# Fitting a nanobody to glycine cleavage system H protein

How can a binder cover a surface where acidic side chains lie among valines and a tyrosine? This site on glycine cleavage system H protein poses that problem: burying nonpolar groups is generally favorable, but taking water away from a carboxylate has a cost.

Target sequence: MSDIPGDLKFLKSHEWVRIEDNNRAIVGISDHAQNLLGDLVYVELPNIGDHLDAGTTAAVIESVKAASDIYSPVTGKVIEVNTTLSDKPETINEDPYGEGWIMVIEMQAPEEISDLLSPDDYTKVLESDEH

Starting nanobody: QVQLQESGGGLVQPGGSLRLSCAASGSTSGIIYTGWYRQDPGKGRELVALIAKNGRTHYAGSVKGRFTISRDNAKNTVYLEMSSLKPEDTAVYYCNARVKIARGQFEDFWGQGTQVTVSS

Computed backbone of the complex, before any changes:
Amino acid sequence: MSDIPGDLKFLKSHEWVRIEDNNRAIVGISDHAQNLLGDLVYVELPNIGDHLDAGTTAAVIESVKAASDIYSPVTGKVIEVNTTLSDKPETINEDPYGEGWIMVIEMQAPEEISDLLSPDDYTKVLESDEH
Amino acid sequence: QVQLQESGGGLVQPGGSLRLSCAASGSTSGIIYTGWYRQDPGKGRELVALIAKNGRTHYAGSVKGRFTISRDNAKNTVYLEMSSLKPEDTAVYYCNARVKIARGQFEDFWGQGTQVTVSS
């Protein structure tokens, strides 16, 4: 059982969110997600300034095994993207909760945070679902 | 829009070596990775080796240590150096390029295939 950071929120689709001051939401994918995907070979990042609705596709990840959409956990505007992933997509495999962050969203609807999974609830998802 | 031409297949004895080439032409700037797959009749294609745009390589476990993938950007050509070949490596080998054709849209292009036969 991999460690689930206690300061994050999650989607069932395995995105994590770190909520920070000034309505900033940092988004990445969980350790479980990067294990399922395998070695990443390409990340298509969103553009700074893009508007995202919660639950819509924000980024695309390509691995040796599969392609996967990365969904926005919250509604808001993309204010930062991790440009390191353009050259080193494997950073997500190596440090999914740290240097492997994908984007920062300025939340327009902070009440949406209550819809996200706690670390305990996400752990239950992992225990009941192999994929 | 991307055309791939394989060459270098043939008949070889167990323990032998071959070098496969995959020359790419057309609109190659969108390629995110190039790789080699192989296929037995009646089965799906199995990944053999892949080289990403940034030069990282990935290998199937069954070929790791025996096969080497490399790229010559000046010639738009990807190579598969195969050594210590076994009868199990007998297959049609296909070159594949995965290409970003638009935002969020990707397409696979395949070559015609080249036969590798390993038999005594």

Every complex here is modeled, and every binding outcome is predicted rather than measured.

The nanobody's CDR1 loop lies against target V41, Y42 and E62. CDR2 reaches target D39, V41, V64, D87 and E90, while CDR3 meets target Y42, E44, D50, V60 and E62. All mutations are in the nanobody. Each variant is built from and compared with the incumbent, the best design so far, and only improvements carry forward.

## The charged side chains

Is the combined effect of R98Y and R103H on affinity enhancing, neutral or detrimental?

Prediction: Strongly detrimental. In CDR3, R98 forms a salt bridge with target E62, and R103 with target D50. The variant cannot be placed reliably on the target. Losing positive charge beside these acids is a plausible cause, though neither mutation can be blamed separately.

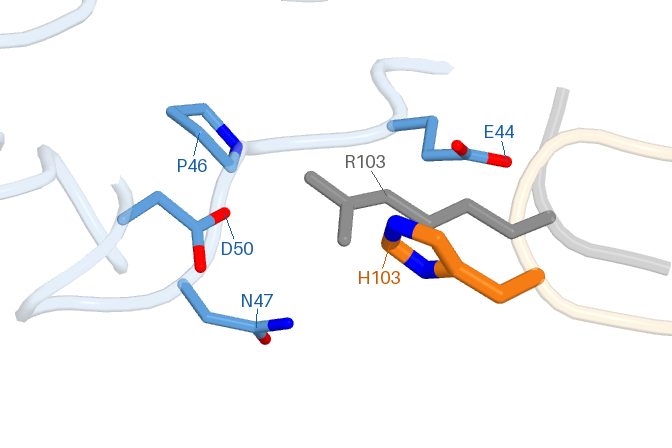
R103H near target E44, P46, N47 and D50, with the old side chain gray, the new one orange and target residues blue. In every panel, a dashed line is a polar contact in that particular model; the text follows the consensus of the predictions, so the two can differ.

Is the binder improved by R98S with G104A?

Prediction: It appears not; binding worsens greatly. Serine cannot replace the salt bridge to target E62, and alanine adds a methyl group where the CDR3 backbone hydrogen-bonds to target E44. No dependable pose emerges, and the two effects remain entangled.

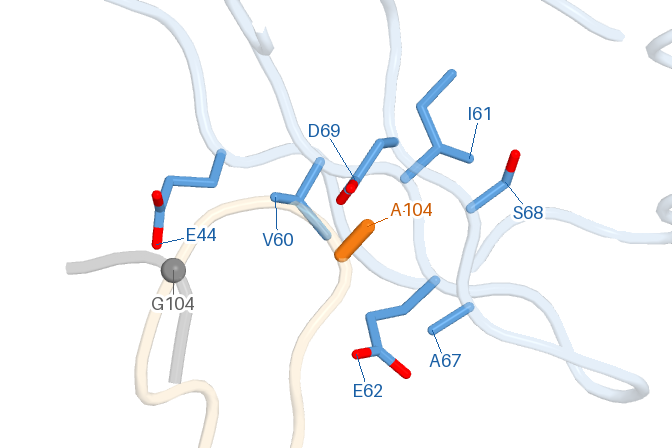
G104A, laid onto the incumbent's pose, near target E44, V60 and E62.

In which direction, if any, does R56K move binding?

Prediction: No appreciable change. In CDR2, R56 rests against target E90 and forms a salt bridge with it. Lysine keeps the contact without the bridge, which suggests that this particular pairing is dispensable when a long, positive side chain remains. R56 stays.

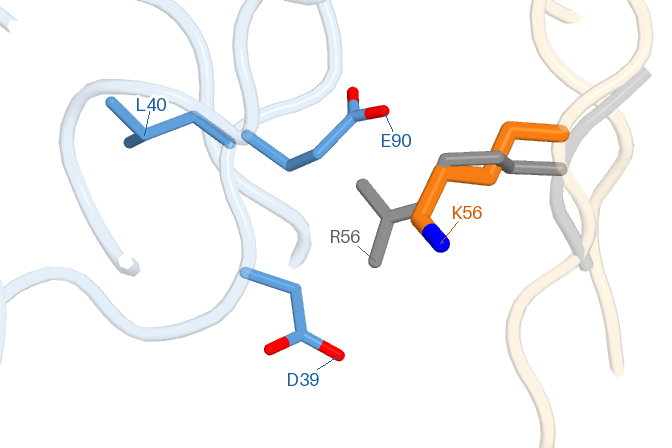
R56K beside target D39, L40 and E90.

Which binds more tightly, the K100W variant or the incumbent?

Prediction: The incumbent, by far. In CDR3, K100 lies along target E44 and pairs with its charge. Tryptophan is bulky and neutral, and the variant has no convincing pose, perhaps through lost charge, crowding or both.

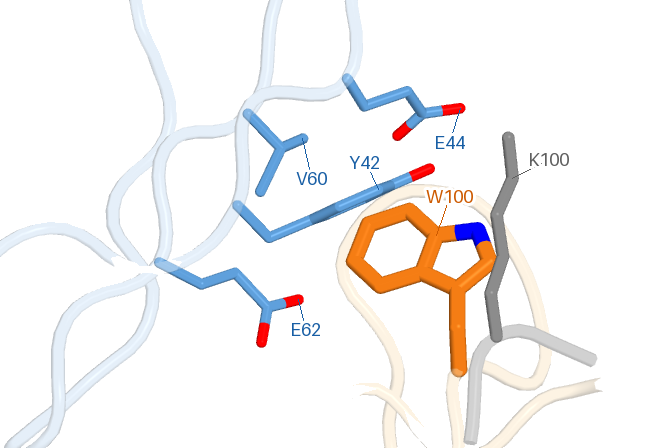
K100W with target Y42, E44, V60 and E62.

## The CDR2 patch and the CDR3 loop

Is binding better after H58F, or not?

Prediction: Better, and by a wide margin. In CDR2, H58 sits against target D39, V41 and V64 and hydrogen-bonds to the aspartate. Phenylalanine gives up that bond but keeps the same neighbors. A nonpolar ring probably suits the valines well enough to outweigh the loss. H58F joins the incumbent.

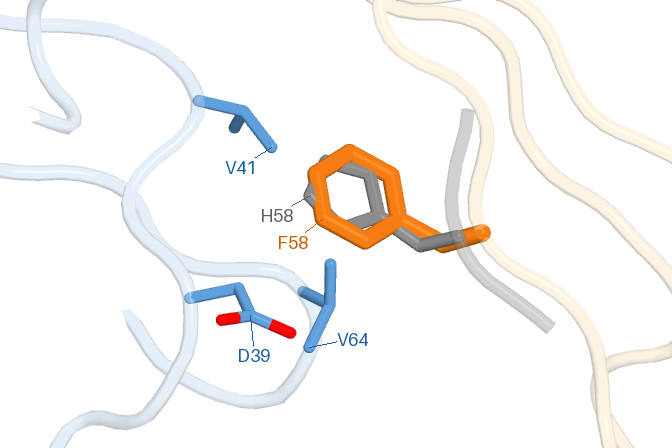
H58F among target D39, V41 and V64.

Does the R103S variant bind less well than the incumbent?

Prediction: Yes, much less well. The salt bridge from CDR3 to target D50 disappears, and serine hydrogen-bonds to target E44 instead. A short, neutral side chain seems a poor substitute for arginine's reach and charge.

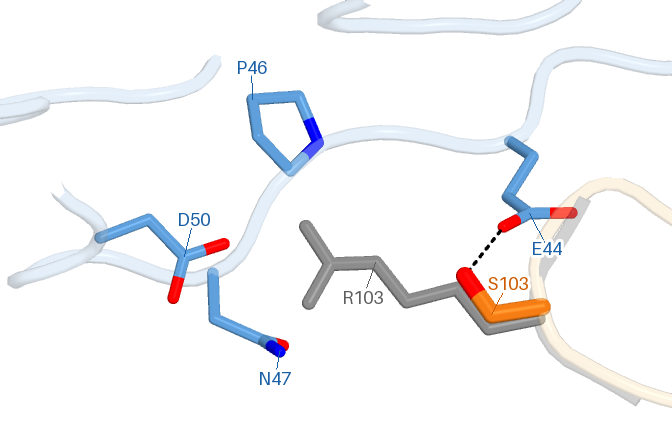
R103S near target E44, P46, N47 and D50.

Would you class F58M as enhancing, neutral or detrimental for affinity?

Prediction: Severely detrimental. The incumbent's ring covers target D39, V41 and V64, whereas methionine leaves the pose uncertain. Since histidine and phenylalanine both sit on this patch, a flat, rigid ring may matter as well as nonpolar character.

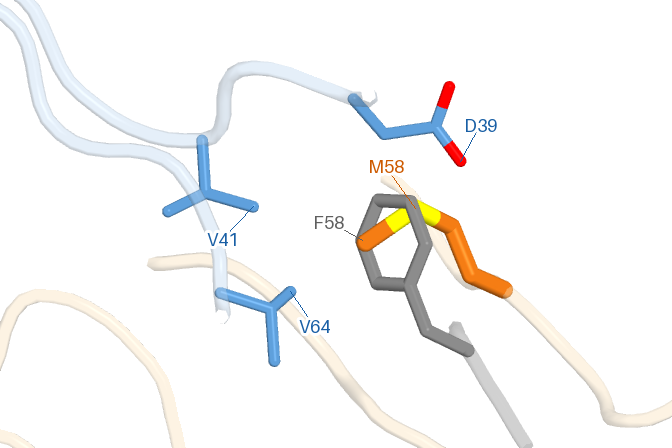
F58M beside target D39, V41 and V64.

## Around target Y42 and E62

Does F106R improve the binder?

Prediction: Apparently not; binding worsens. In CDR3, F106 touches target Y42, E44, V60 and E62. Arginine forms salt bridges with both glutamates and still meets the valine, but loses the tyrosine. Aromatic packing appears to be worth more here than added charge pairs.

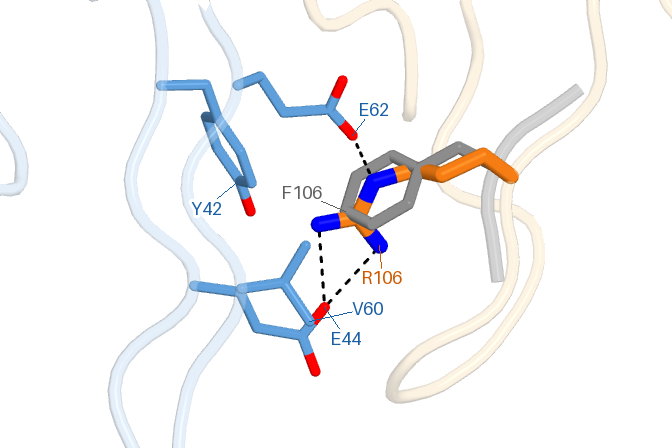
F106R among target Y42, E44, V60 and E62.

Which way, if at all, does binding shift with I32G?

Prediction: Sharply downward. In CDR1, I32 nestles against target Y42 and E62. Glycine removes the side chain and allows the backbone more freedom, either of which could explain why no reliable complex forms in the model.

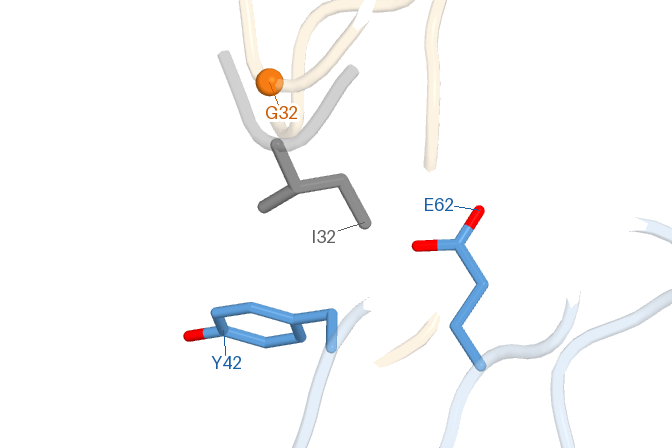
I32G next to target Y42 and E62.

Compare the variant carrying R98I and F106V with the incumbent: which holds the target more tightly?

Prediction: The incumbent, by a long way. The mutations remove both the charge paired with target E62 and the ring lying across target Y42, E44, V60 and E62. The resulting pose is unresolved, as is each mutation's share of the loss.

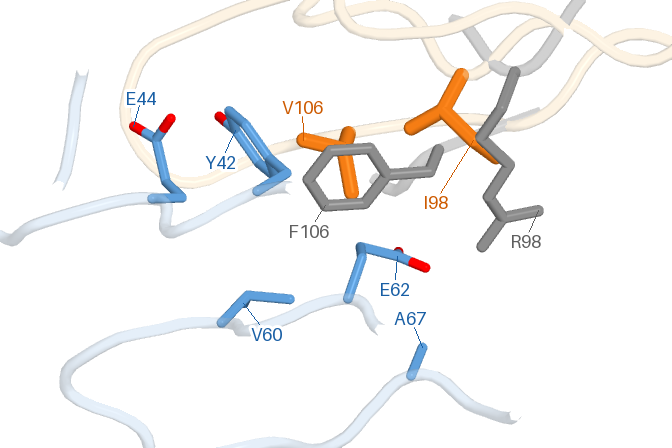
R98I and F106V near target Y42, E44, V60 and E62.

Is binding any better after I32A?

Prediction: No, it is far worse. Alanine still touches target Y42 but no longer reaches target E62. The nanobody's neighboring Y33 gains contact with both, including a hydrogen bond to the glutamate, yet this apparently cannot make up for isoleucine's missing bulk.

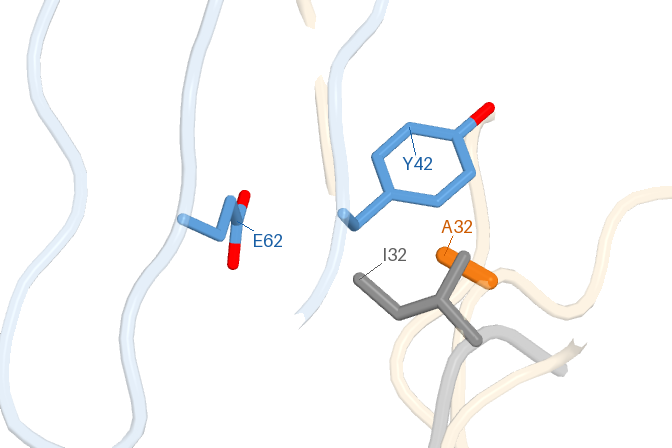
I32A beside target Y42 and E62.

Does the I32L variant bind less well than the incumbent?

Prediction: Yes, far less well. Leucine matches isoleucine in size, yet it too keeps target Y42 and loses target E62. Elsewhere, nanobody R56 gains a hydrogen bond to the backbone of target L40, and nanobody R98 settles against target E62, without rescuing the variant. Together with glycine and alanine, this suggests that the position depends on isoleucine's particular branching.

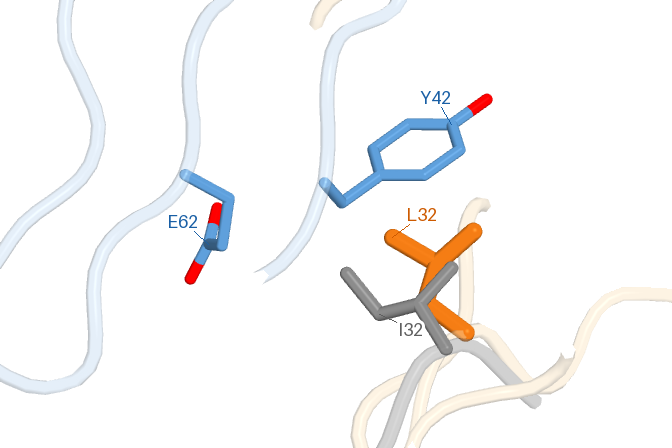
I32L with target Y42 and E62.

## CDR3 along target T57 to V60

Is G104Y enhancing, neutral or detrimental for affinity?

Prediction: Enhancing. Glycine offers only a backbone hydrogen bond to target E44. Tyrosine preserves it, lays its side chain against target E44, T57, A58, A59 and V60, and hydrogen-bonds to the backbone of target A58. The gain likely comes from covering more surface while retaining the existing bond. The incumbent now carries H58F and G104Y.

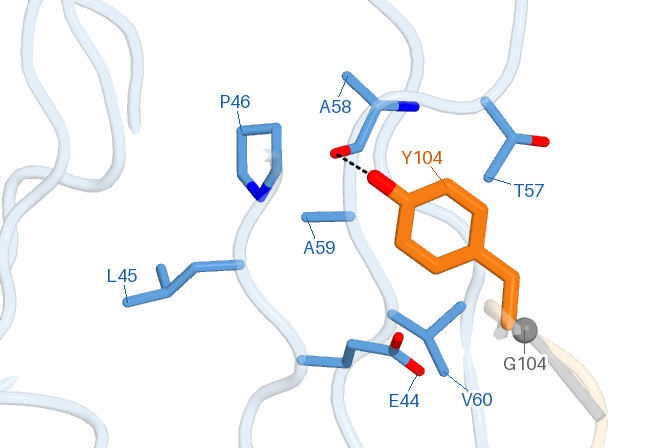
G104Y alongside target E44, T57, A58, A59 and V60.

Is this binder improved by Y104N?

Prediction: It seems not; binding weakens. Asparagine touches only target V60, losing tyrosine's broader packing and the hydrogen bonds to target E44 and A58. A small polar group apparently cannot stand in for the ring and its hydroxyl.

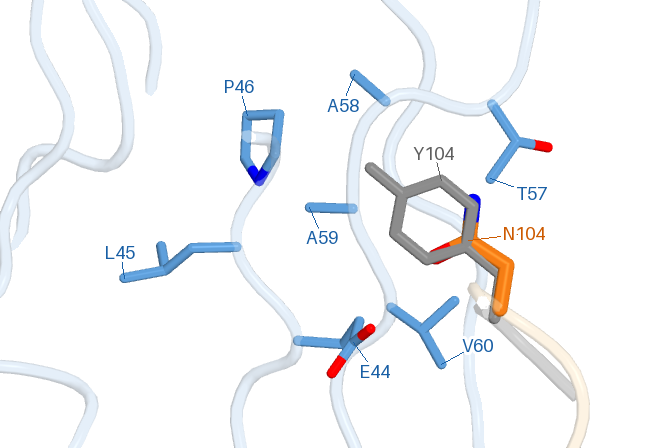
Y104N near target E44, A58 and V60.

What direction does binding take with Y104A?

Prediction: Downward. Alanine keeps the backbone hydrogen bond to target E44 but none of tyrosine's other contacts. Because that bond survives, the comparison points to the side chain as the source of tyrosine's advantage.

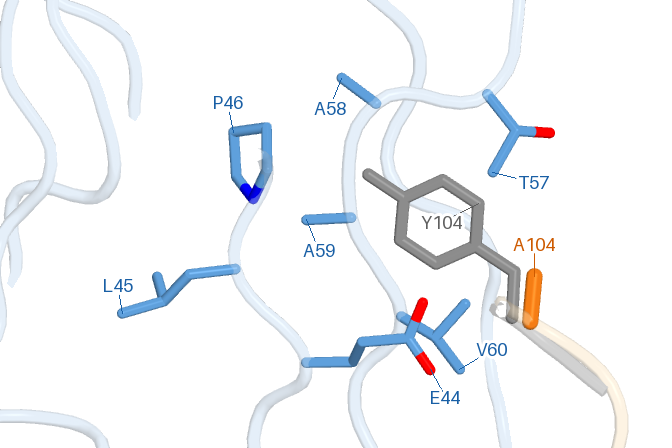
Y104A beside target E44, T57, A58, A59 and V60.

## Across the target's glutamates

Which binds more tightly, the incumbent or the variant with I32P and R98N?

Prediction: The incumbent, by a large margin. Proline constrains the CDR1 backbone where isoleucine meets target Y42 and E62, while asparagine removes the CDR3 charge paired with that glutamate. No trustworthy pose results, and either mutation could be responsible.

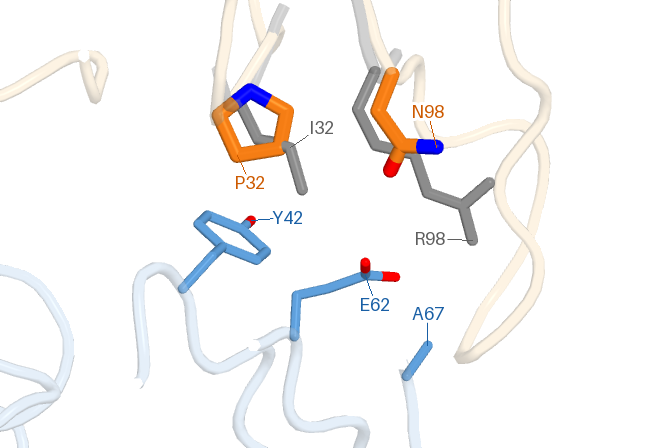
I32P and R98N, laid onto the incumbent's pose, near target Y42, E62 and A67.

Is binding better after Q105I with F106Y, or not?

Prediction: Better, yes. CDR3 position 105 makes no lasting target contact before or after. At position 106, tyrosine keeps the packing on target Y42 and V60, loses target E62, and gains both packing and a hydrogen bond with target E44. That bond is an attractive explanation, but Q105I could act indirectly on the loop, and neither mutation is tested alone. Both enter the incumbent.

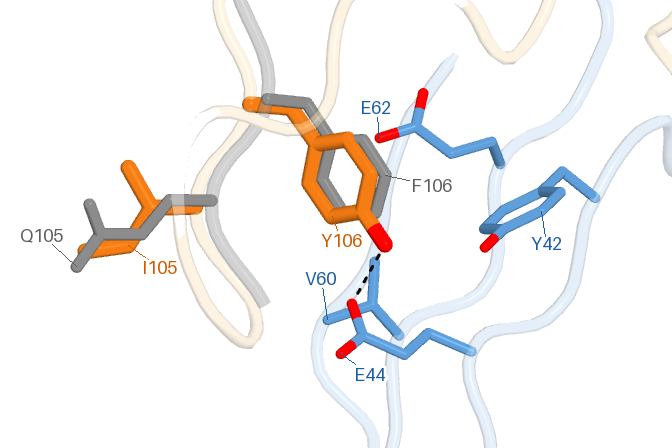
Q105I and F106Y with target Y42, E44, V60 and E62.

Does the variant with R56M and R98L bind less well than the incumbent?

Prediction: Yes, much less well. Nonpolar side chains replace the arginines that form salt bridges with target E90 and E62, and the pose becomes uncertain. Lost charge complementarity is a reasonable inference, though it cannot be assigned to one position.

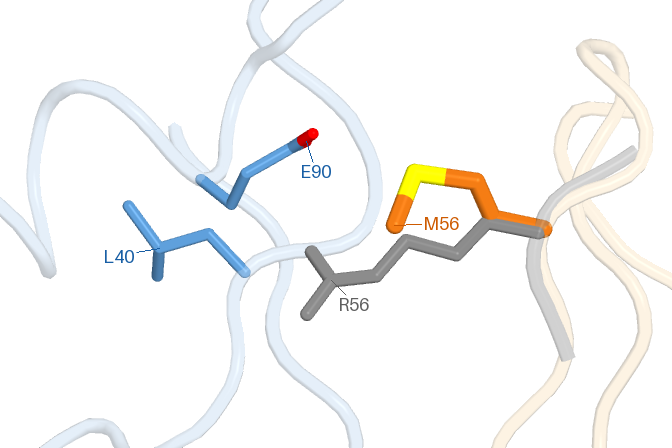
R56M, laid onto the incumbent's pose, near target L40 and E90.

## The whole interface

The best design carries H58F, G104Y, Q105I and F106Y, and is predicted to bind far better than the starting nanobody.

Final sequence: QVQLQESGGGLVQPGGSLRLSCAASGSTSGIIYTGWYRQDPGKGRELVALIAKNGRTFYAGSVKGRFTISRDNAKNTVYLEMSSLKPEDTAVYYCNARVKIARYIYEDFWGQGTQVTVSS

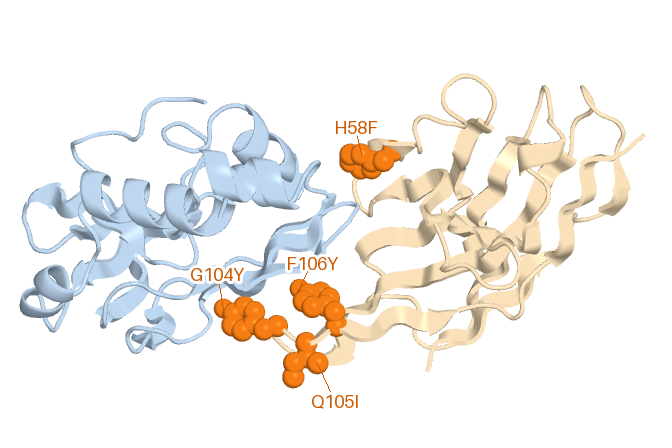
The final complex, with the target pale blue, the nanobody pale orange and the side chains changed by H58F, G104Y, Q105I and F106Y as orange spheres.

What does this target want from a binder? The predictions favor aromatic rings on its nonpolar patches: nanobody F58 over target V41 and V64, nanobody Y104 along target T57 to V60, and nanobody Y106 against target Y42 and V60, that tyrosine having been tested only alongside Q105I. They also favor isoleucine at nanobody position 32, where even leucine fares badly.

Around these contacts, the predictions favor keeping positive charges, with nanobody R98, K100 and R103 facing target E62, E44 and D50 respectively. The case for R98 is less direct, since it only ever changes with another residue. Nanobody position 56 accepts arginine or lysine beside target E90. The changes to avoid, by these predictions, are neutralizing the CDR3 charges, shrinking or reshaping nanobody I32, and exchanging the rings for small or flexible side chains, even one that brings new salt bridges.